User: How does a nanobody cover a patch of aliphatic and aromatic side chains, spread over a helix and neighbouring strands, while also satisfying the acids and amides around its rim? The target is a Roadblock/LAMTOR2 domain-containing protein from Alveolata.

Target: MAGAQTSEVDAVLKGFLTDYPTIIGFVVINADGIPTKWHESMPYERAVIYAALMSDFIAHCKKSLRGLLTGPAESELANVRLRTKEGTEIICVTQTEYTLVVIQNCTGKPWVQDEEAAGAAGGGEAGA

Starting nanobody: EVQLVESGGGLVQAGGSLRLSCVASGISANLIFAAWYRQPPGNERDWVATILGYLERYADSVKGRFTVSRDNAKNTLYLQMNSLEPEDTATYYCWDAINDIWGQGTLVTVSS

Advisor: Every structure and every statement about binding here comes from computation, with nothing measured. Numbering runs sequentially along each chain, without an antibody scheme.

The starting binder lays Phe33, Leu52 and Leu55 on the greasy patch, while its Tyr37 and Arg57 meet the target's acidic Glu8 and Asp19. Its CDR1 lies along the target loop around Gln95. This design is the reference until a trial improves on it.

User: What does isoleucine in place of the binder's Asn30 do?

Advisor: Predicted affinity is higher, and this becomes the reference. In CDR1, Asn30 rests against target Gln95 and Tyr98, whereas Ile30 has no consistent partner. Binder Ala29 and Leu31 take over that packing, though hydrogen bonds to target Glu97 and Gln95 disappear elsewhere. The benefit may come from how the loop settles.

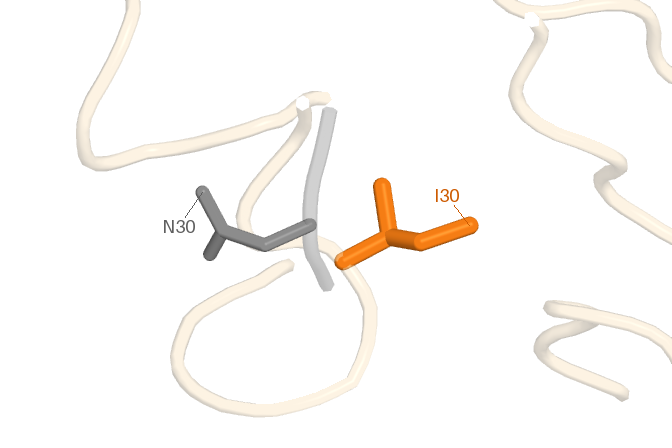
Isoleucine (orange) in place of binder Asn30 (gray), with no target residue, blue in close-ups, near enough to draw. The close-ups each come from a single predicted structure, whose polar contacts are dashed; a bond that most other predictions lack is treated as absent in the text.

User: And asparagine in place of binder Ile32?

Advisor: Predicted affinity is much lower. Ile32 sits among target Val93, Gln95, Tyr98 and Leu100, and the variant cannot be placed reliably. With the surrounding binder as it stands, an amide may be a poor substitute for that nonpolar contact.

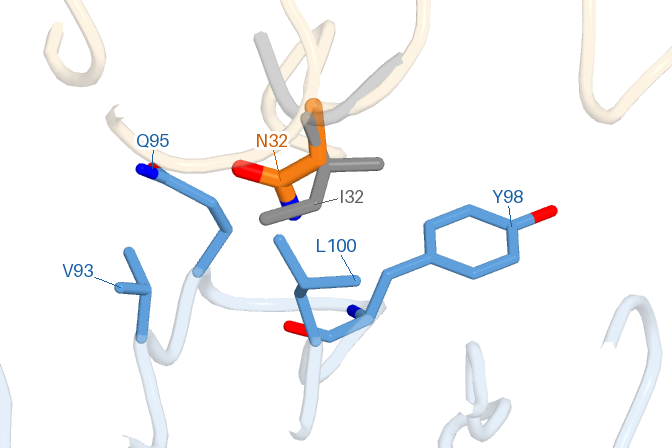
Asparagine in place of binder Ile32, overlaid on the reference pose beside target Val93, Gln95, Tyr98 and Leu100.

User: What about arginine in place of Asn99, in CDR3?

Advisor: This also gives far lower predicted affinity. Asn99 only grazes target Tyr98, and the variant's position is uncertain, so the contacts do not explain the loss.

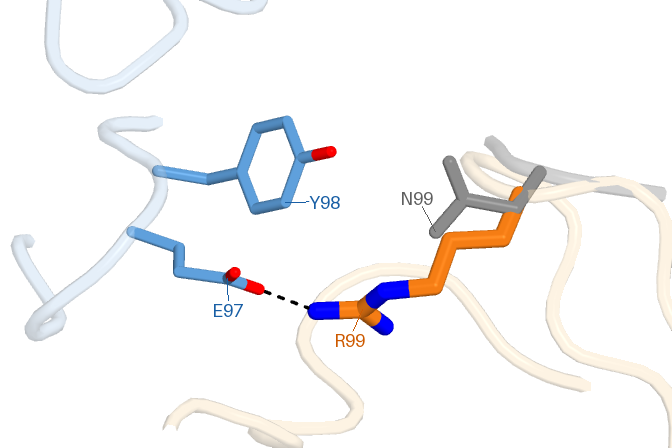
Arginine in place of binder Asn99, near target Glu97 and Tyr98.

User: Suppose the binder takes glutamate in place of Ile27, threonine in place of Gly53 and threonine in place of Arg57?

Advisor: Predicted affinity falls sharply, and no dependable binding arrangement emerges. In the reference, Arg57 forms a salt bridge with target Asp19, hydrogen-bonds to the Gly15 backbone and lies against Phe16. Threonine lacks that reach and charge. Binder Ile27 touches target Glu97, where glutamate could be repelled, while Gly53 just skims target Leu100. No single mutation can be blamed.

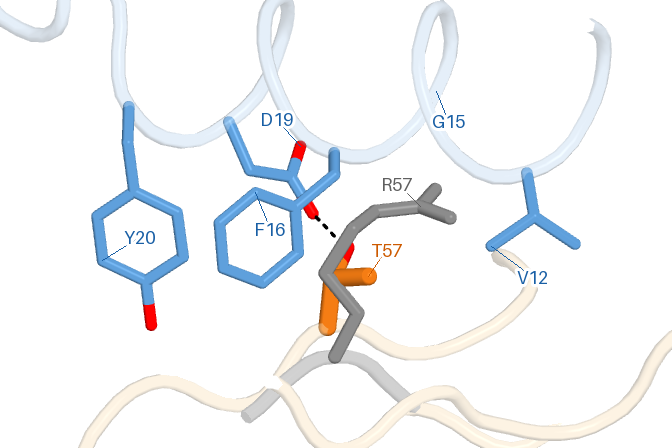
Threonine in place of binder Arg57, with target Gly15, Phe16, Asp19 and Tyr20.

User: How does the binder fare with valine in place of Ile32 and lysine in place of Ile98?

Advisor: Its predicted affinity is much lower, with no trustworthy pose. Valine shortens a side chain that reaches target Val93 and Leu100. Binder Ile98 contacts target Val28, Lys37 and Tyr98, so lysine would bring a positive charge near both nonpolar surface and another lysine. Either mutation could contribute.

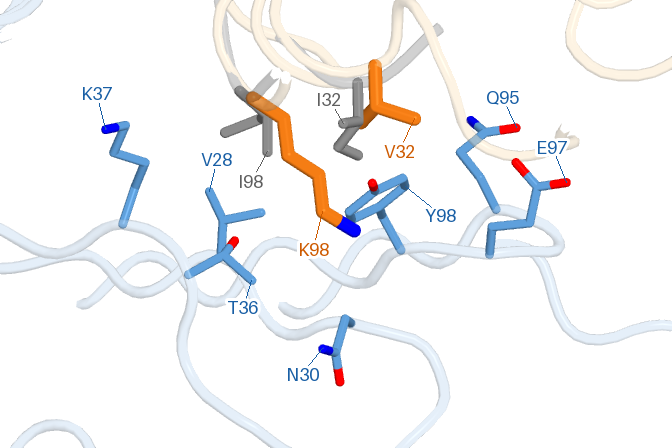
Valine in place of binder Ile32 and lysine in place of Ile98, overlaid on the reference pose near target Val28, Lys37, Gln95 and Tyr98.

User: And proline in place of binder Ile98, alone?

Advisor: Predicted affinity is lower. Proline keeps the contact with target Val28 but gives up Lys37 and Tyr98, and binder Tyr54 loses some strand contacts. Shorter reach or a constrained CDR3 backbone may be responsible.

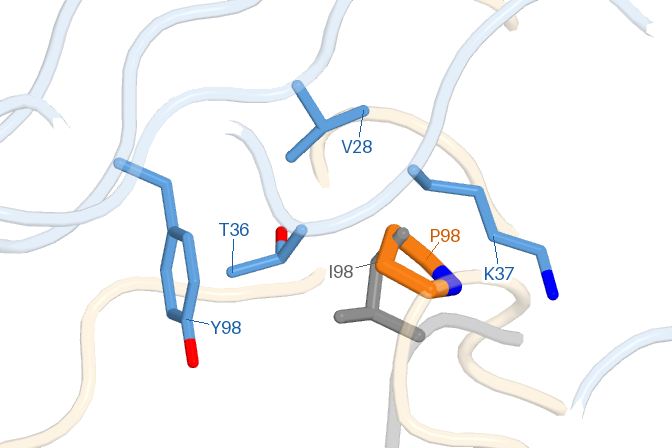
Proline in place of binder Ile98, beside target Val28, Lys37 and Tyr98.

User: What happens with serine in place of Thr50, in CDR2?

Advisor: The result is higher predicted affinity, so Ser50 joins Ile30 in the reference. Threonine touches Val12 and Phe16 on the target helix, while serine, lacking the methyl group, touches only Phe16. The contacts alone do not explain the gain, though a smaller residue may ease the fit.

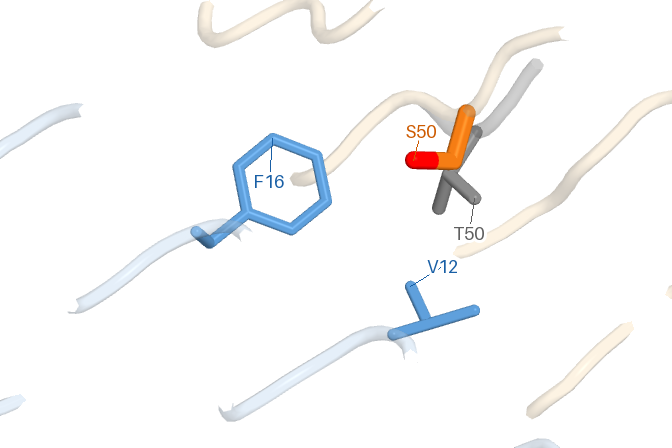
Serine in place of binder Thr50, facing target Val12 and Phe16.

User: Does isoleucine in place of binder Leu55 matter?

Advisor: Predicted affinity is far lower. Both isomers meet target Phe16, Tyr20 and Ile23, so the local contacts offer no explanation. Elsewhere, binder Trp95 gains target Val12, while CDR1 loses packing against target Gln95 and Tyr98. Branching closer to the backbone perhaps shifts how the binder sits.

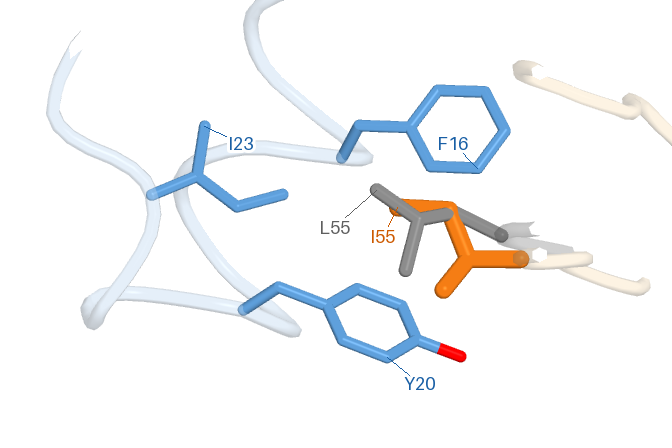
Isoleucine in place of binder Leu55, among target Phe16, Tyr20 and Ile23.

User: What about tyrosine in place of binder Phe33, with threonine in place of Ser50?

Advisor: The pair has much lower predicted affinity and no reliable placement. Phe33 nestles against target Val9, Val12 and Leu13, whose side chains offer a hydroxyl no partner. That may be costly, but the trial also reverses the favorable serine mutation beside target Phe16.

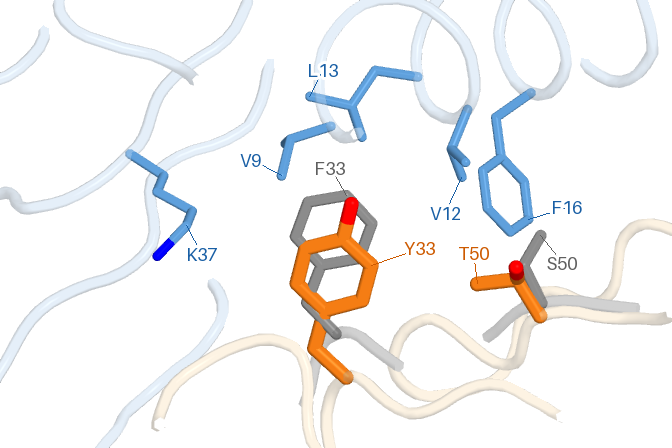
Tyrosine in place of binder Phe33 and threonine in place of Ser50, with target Val9, Val12, Leu13 and Phe16.

User: And phenylalanine in place of Tyr54 with tyrosine in place of Leu55, both in CDR2?

Advisor: Predicted affinity is higher, and both enter the reference. Phe54 keeps target Ile91 and Val93, trading Val102 for Asn79. Tyr55 retains leucine's partners, reaches target Val102 and hydrogen-bonds to Gln104. A ring with a polar tip plausibly suits this boundary between greasy and polar surface, although neither mutation is tested alone.

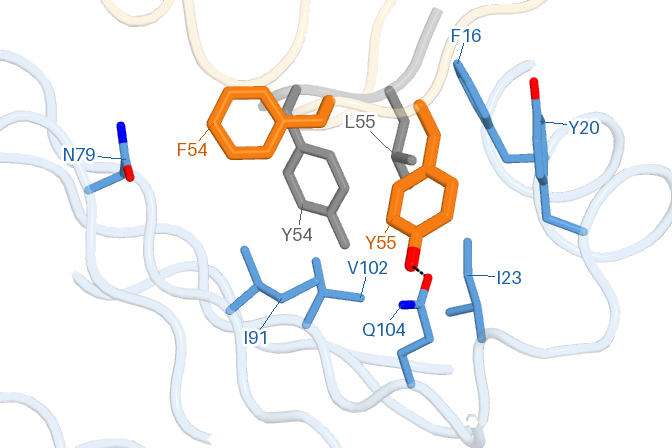
Phenylalanine in place of binder Tyr54 and tyrosine in place of Leu55, with target Phe16, Tyr20, Ile91, Val102 and Gln104.

User: What if the binder has valine in place of Leu31, aspartate in place of Phe33 and histidine in place of Tyr55?

Advisor: Predicted affinity drops steeply, leaving the pose unresolved. Aspartate would put a charge against the nonpolar helix face that Phe33 covers, a likely penalty. Histidine may not reproduce tyrosine's link to target Gln104, and valine could disturb Leu31's backbone hydrogen bond to target Gln95. Their effects cannot be separated.

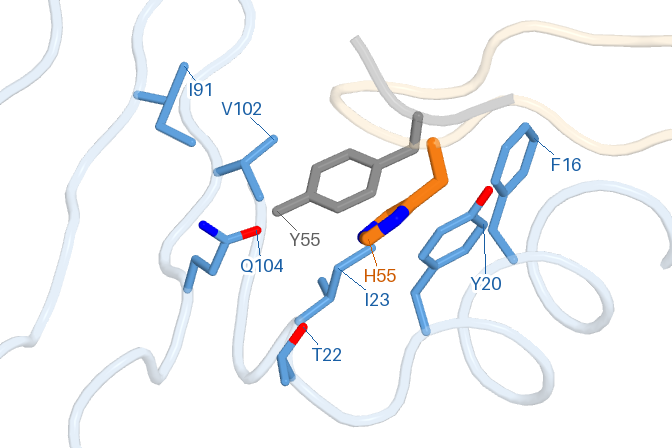
Histidine in place of binder Tyr55, overlaid on the reference pose near target Phe16, Tyr20, Ile23 and Gln104.

User: How about glycine in place of binder Ser28, tryptophan in place of Ile30 and tyrosine in place of Leu52?

Advisor: Again predicted affinity is much lower, without a convincing complex. Leu52 fits against target Leu13, Phe16 and Leu100, where tyrosine may be too large or polar. Binder Ser28 and Ile30 make backbone hydrogen bonds to the target's Gln95 loop, which added flexibility or bulk could also upset.

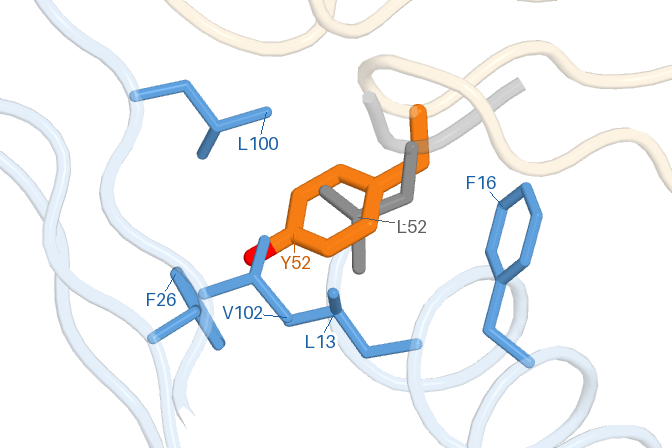
Tyrosine in place of binder Leu52, with target Leu13, Phe16, Phe26 and Leu100.

User: What does arginine in place of binder Asn99 do on the present reference?

Advisor: It lowers predicted affinity. Asn99 now hydrogen-bonds to target Tyr98. Arginine still touches that ring but exchanges the bond for a salt bridge with target Glu97, while CDR1 loses packing on Tyr98 and a backbone bond to Gln95. The new charge pair apparently fails to repay those losses.

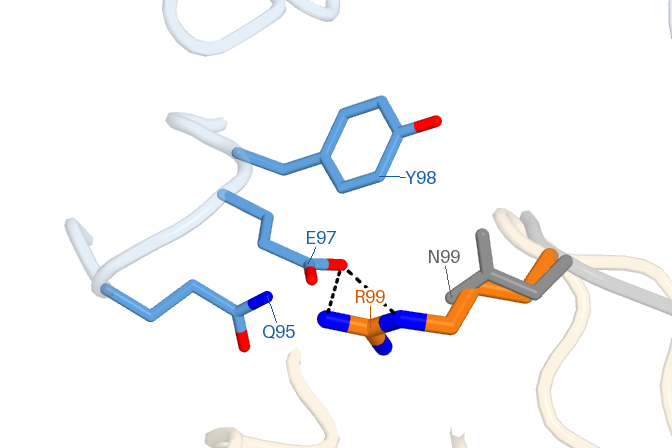
Arginine in place of binder Asn99, alongside target Gln95, Glu97 and Tyr98.

User: And tyrosine in place of binder Ile30, methionine in place of Ile32 and isoleucine in place of Asn99?

Advisor: Together they give lower predicted affinity. Tyr30 lies against target Gln95 and Tyr98, and Met32 adds target Val93. However, binder residues 30 and 31 lose their backbone hydrogen bonds to Gln95, and Ile99 lacks asparagine's bond to Tyr98. Extra packing may not replace polar bonds at this edge.

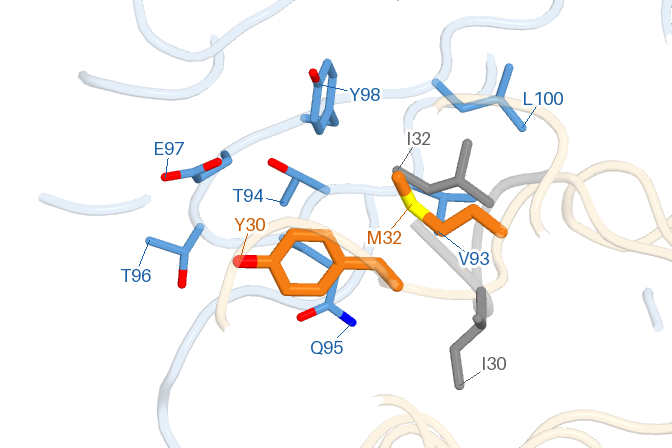
Tyrosine in place of binder Ile30 and methionine in place of Ile32, with target Val93, Gln95, Tyr98 and Leu100.

User: What follows from asparagine in place of binder Ser28, asparagine in place of Ile32 and leucine in place of Gly53?

Advisor: Predicted affinity is higher, and the reference takes all three. Where Ser28 makes backbone bonds to target Gln95 and Thr96, Asn28 bonds to the backbone of Thr96 and Glu97 and to the Glu97 side chain. Asn32 gives up isoleucine's broad packing, but touches target Val93 and hydrogen-bonds to Tyr98. Leu53 covers target Val93, Leu100 and Val102, a surface glycine hardly reaches.

Asn32 alone is strongly unfavorable in the earlier reference, so context matters. Leu53 may supply the nonpolar cover it lacks, though no trial isolates that effect.

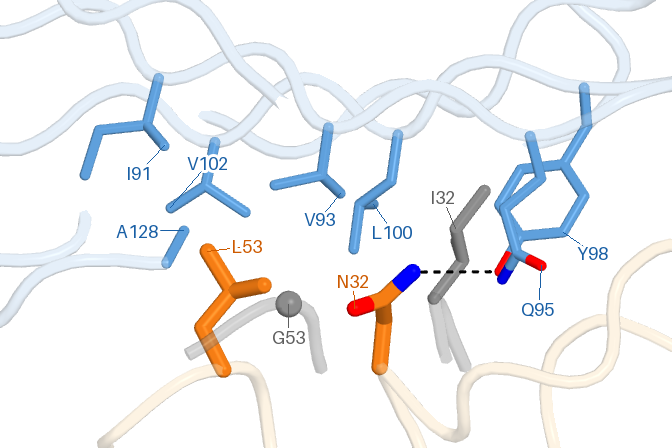
Asparagine in place of binder Ile32 and leucine in place of Gly53, with target Val93, Tyr98, Leu100 and Val102.

User: And lysine in place of binder Leu53, arginine in place of Phe54 and isoleucine in place of Ala97?

Advisor: Predicted affinity is far lower, and the binder finds no well-defined position. Leu53 and Phe54 cover nonpolar strand residues, including target Val93 and Ile91, where burying positive charges is probably expensive. Binder Ala97 only brushes target Val9, and isoleucine's share of the loss is unknown.

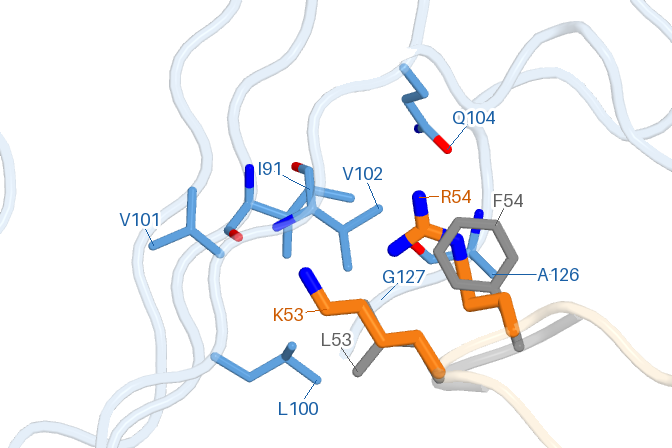
Lysine in place of binder Leu53 and arginine in place of Phe54, overlaid on the reference pose near target Ile91, Leu100 and Val102.

User: Which design comes out best overall?

Advisor: The one carrying Asn28, Ile30, Asn32, Ser50, Leu53, Phe54 and Tyr55. Its predicted affinity is much higher than the starting design's, and its interface is modelled with confidence.

Final nanobody: EVQLVESGGGLVQAGGSLRLSCVASGINAILNFAAWYRQPPGNERDWVASILLFYERYADSVKGRFTVSRDNAKNTLYLQMNSLEPEDTATYYCWDAINDIWGQGTLVTVSS

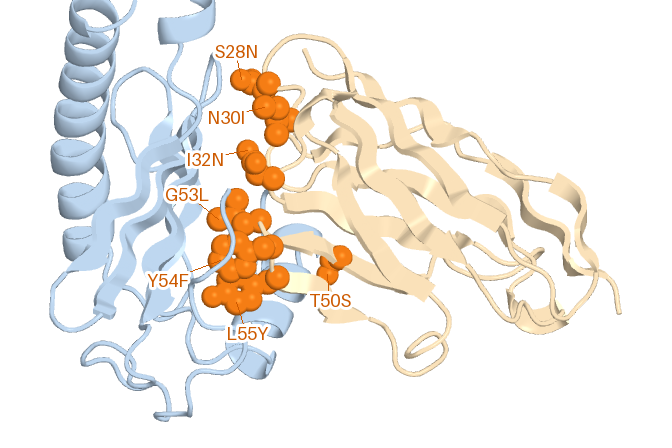
The final complex, with the target pale blue, the binder pale orange and side chains that differ from the start as orange spheres.

User: So what does this target want from a binder?

Advisor: The predictions favor a nonpolar centre, with binder Phe33 and Leu52 against target Phe16 and Phe26, Trp95 on the helix, and Leu53, Phe54 and Ile98 on the strands. Small serine is preferred to threonine at binder position 50.

Around that centre they favor well-placed polar groups. Binder Tyr55 reaches target Gln104, Arg57 pairs with target Asp19, and Tyr37 bonds to target Glu8, although Tyr37, like Trp95, is never varied. Asn28, Asn32 and the CDR1 backbone hydrogen-bond along the target from Gln95 to Tyr98.

On single mutations, the predictions argue against isoleucine at binder position 55, proline at 98, arginine at 99, and asparagine at 32 without accompanying changes. Less directly, the combined trials suggest keeping charge off binder positions 33, 53, 54 and 98, and not trading the rim's hydrogen bonds for bulk.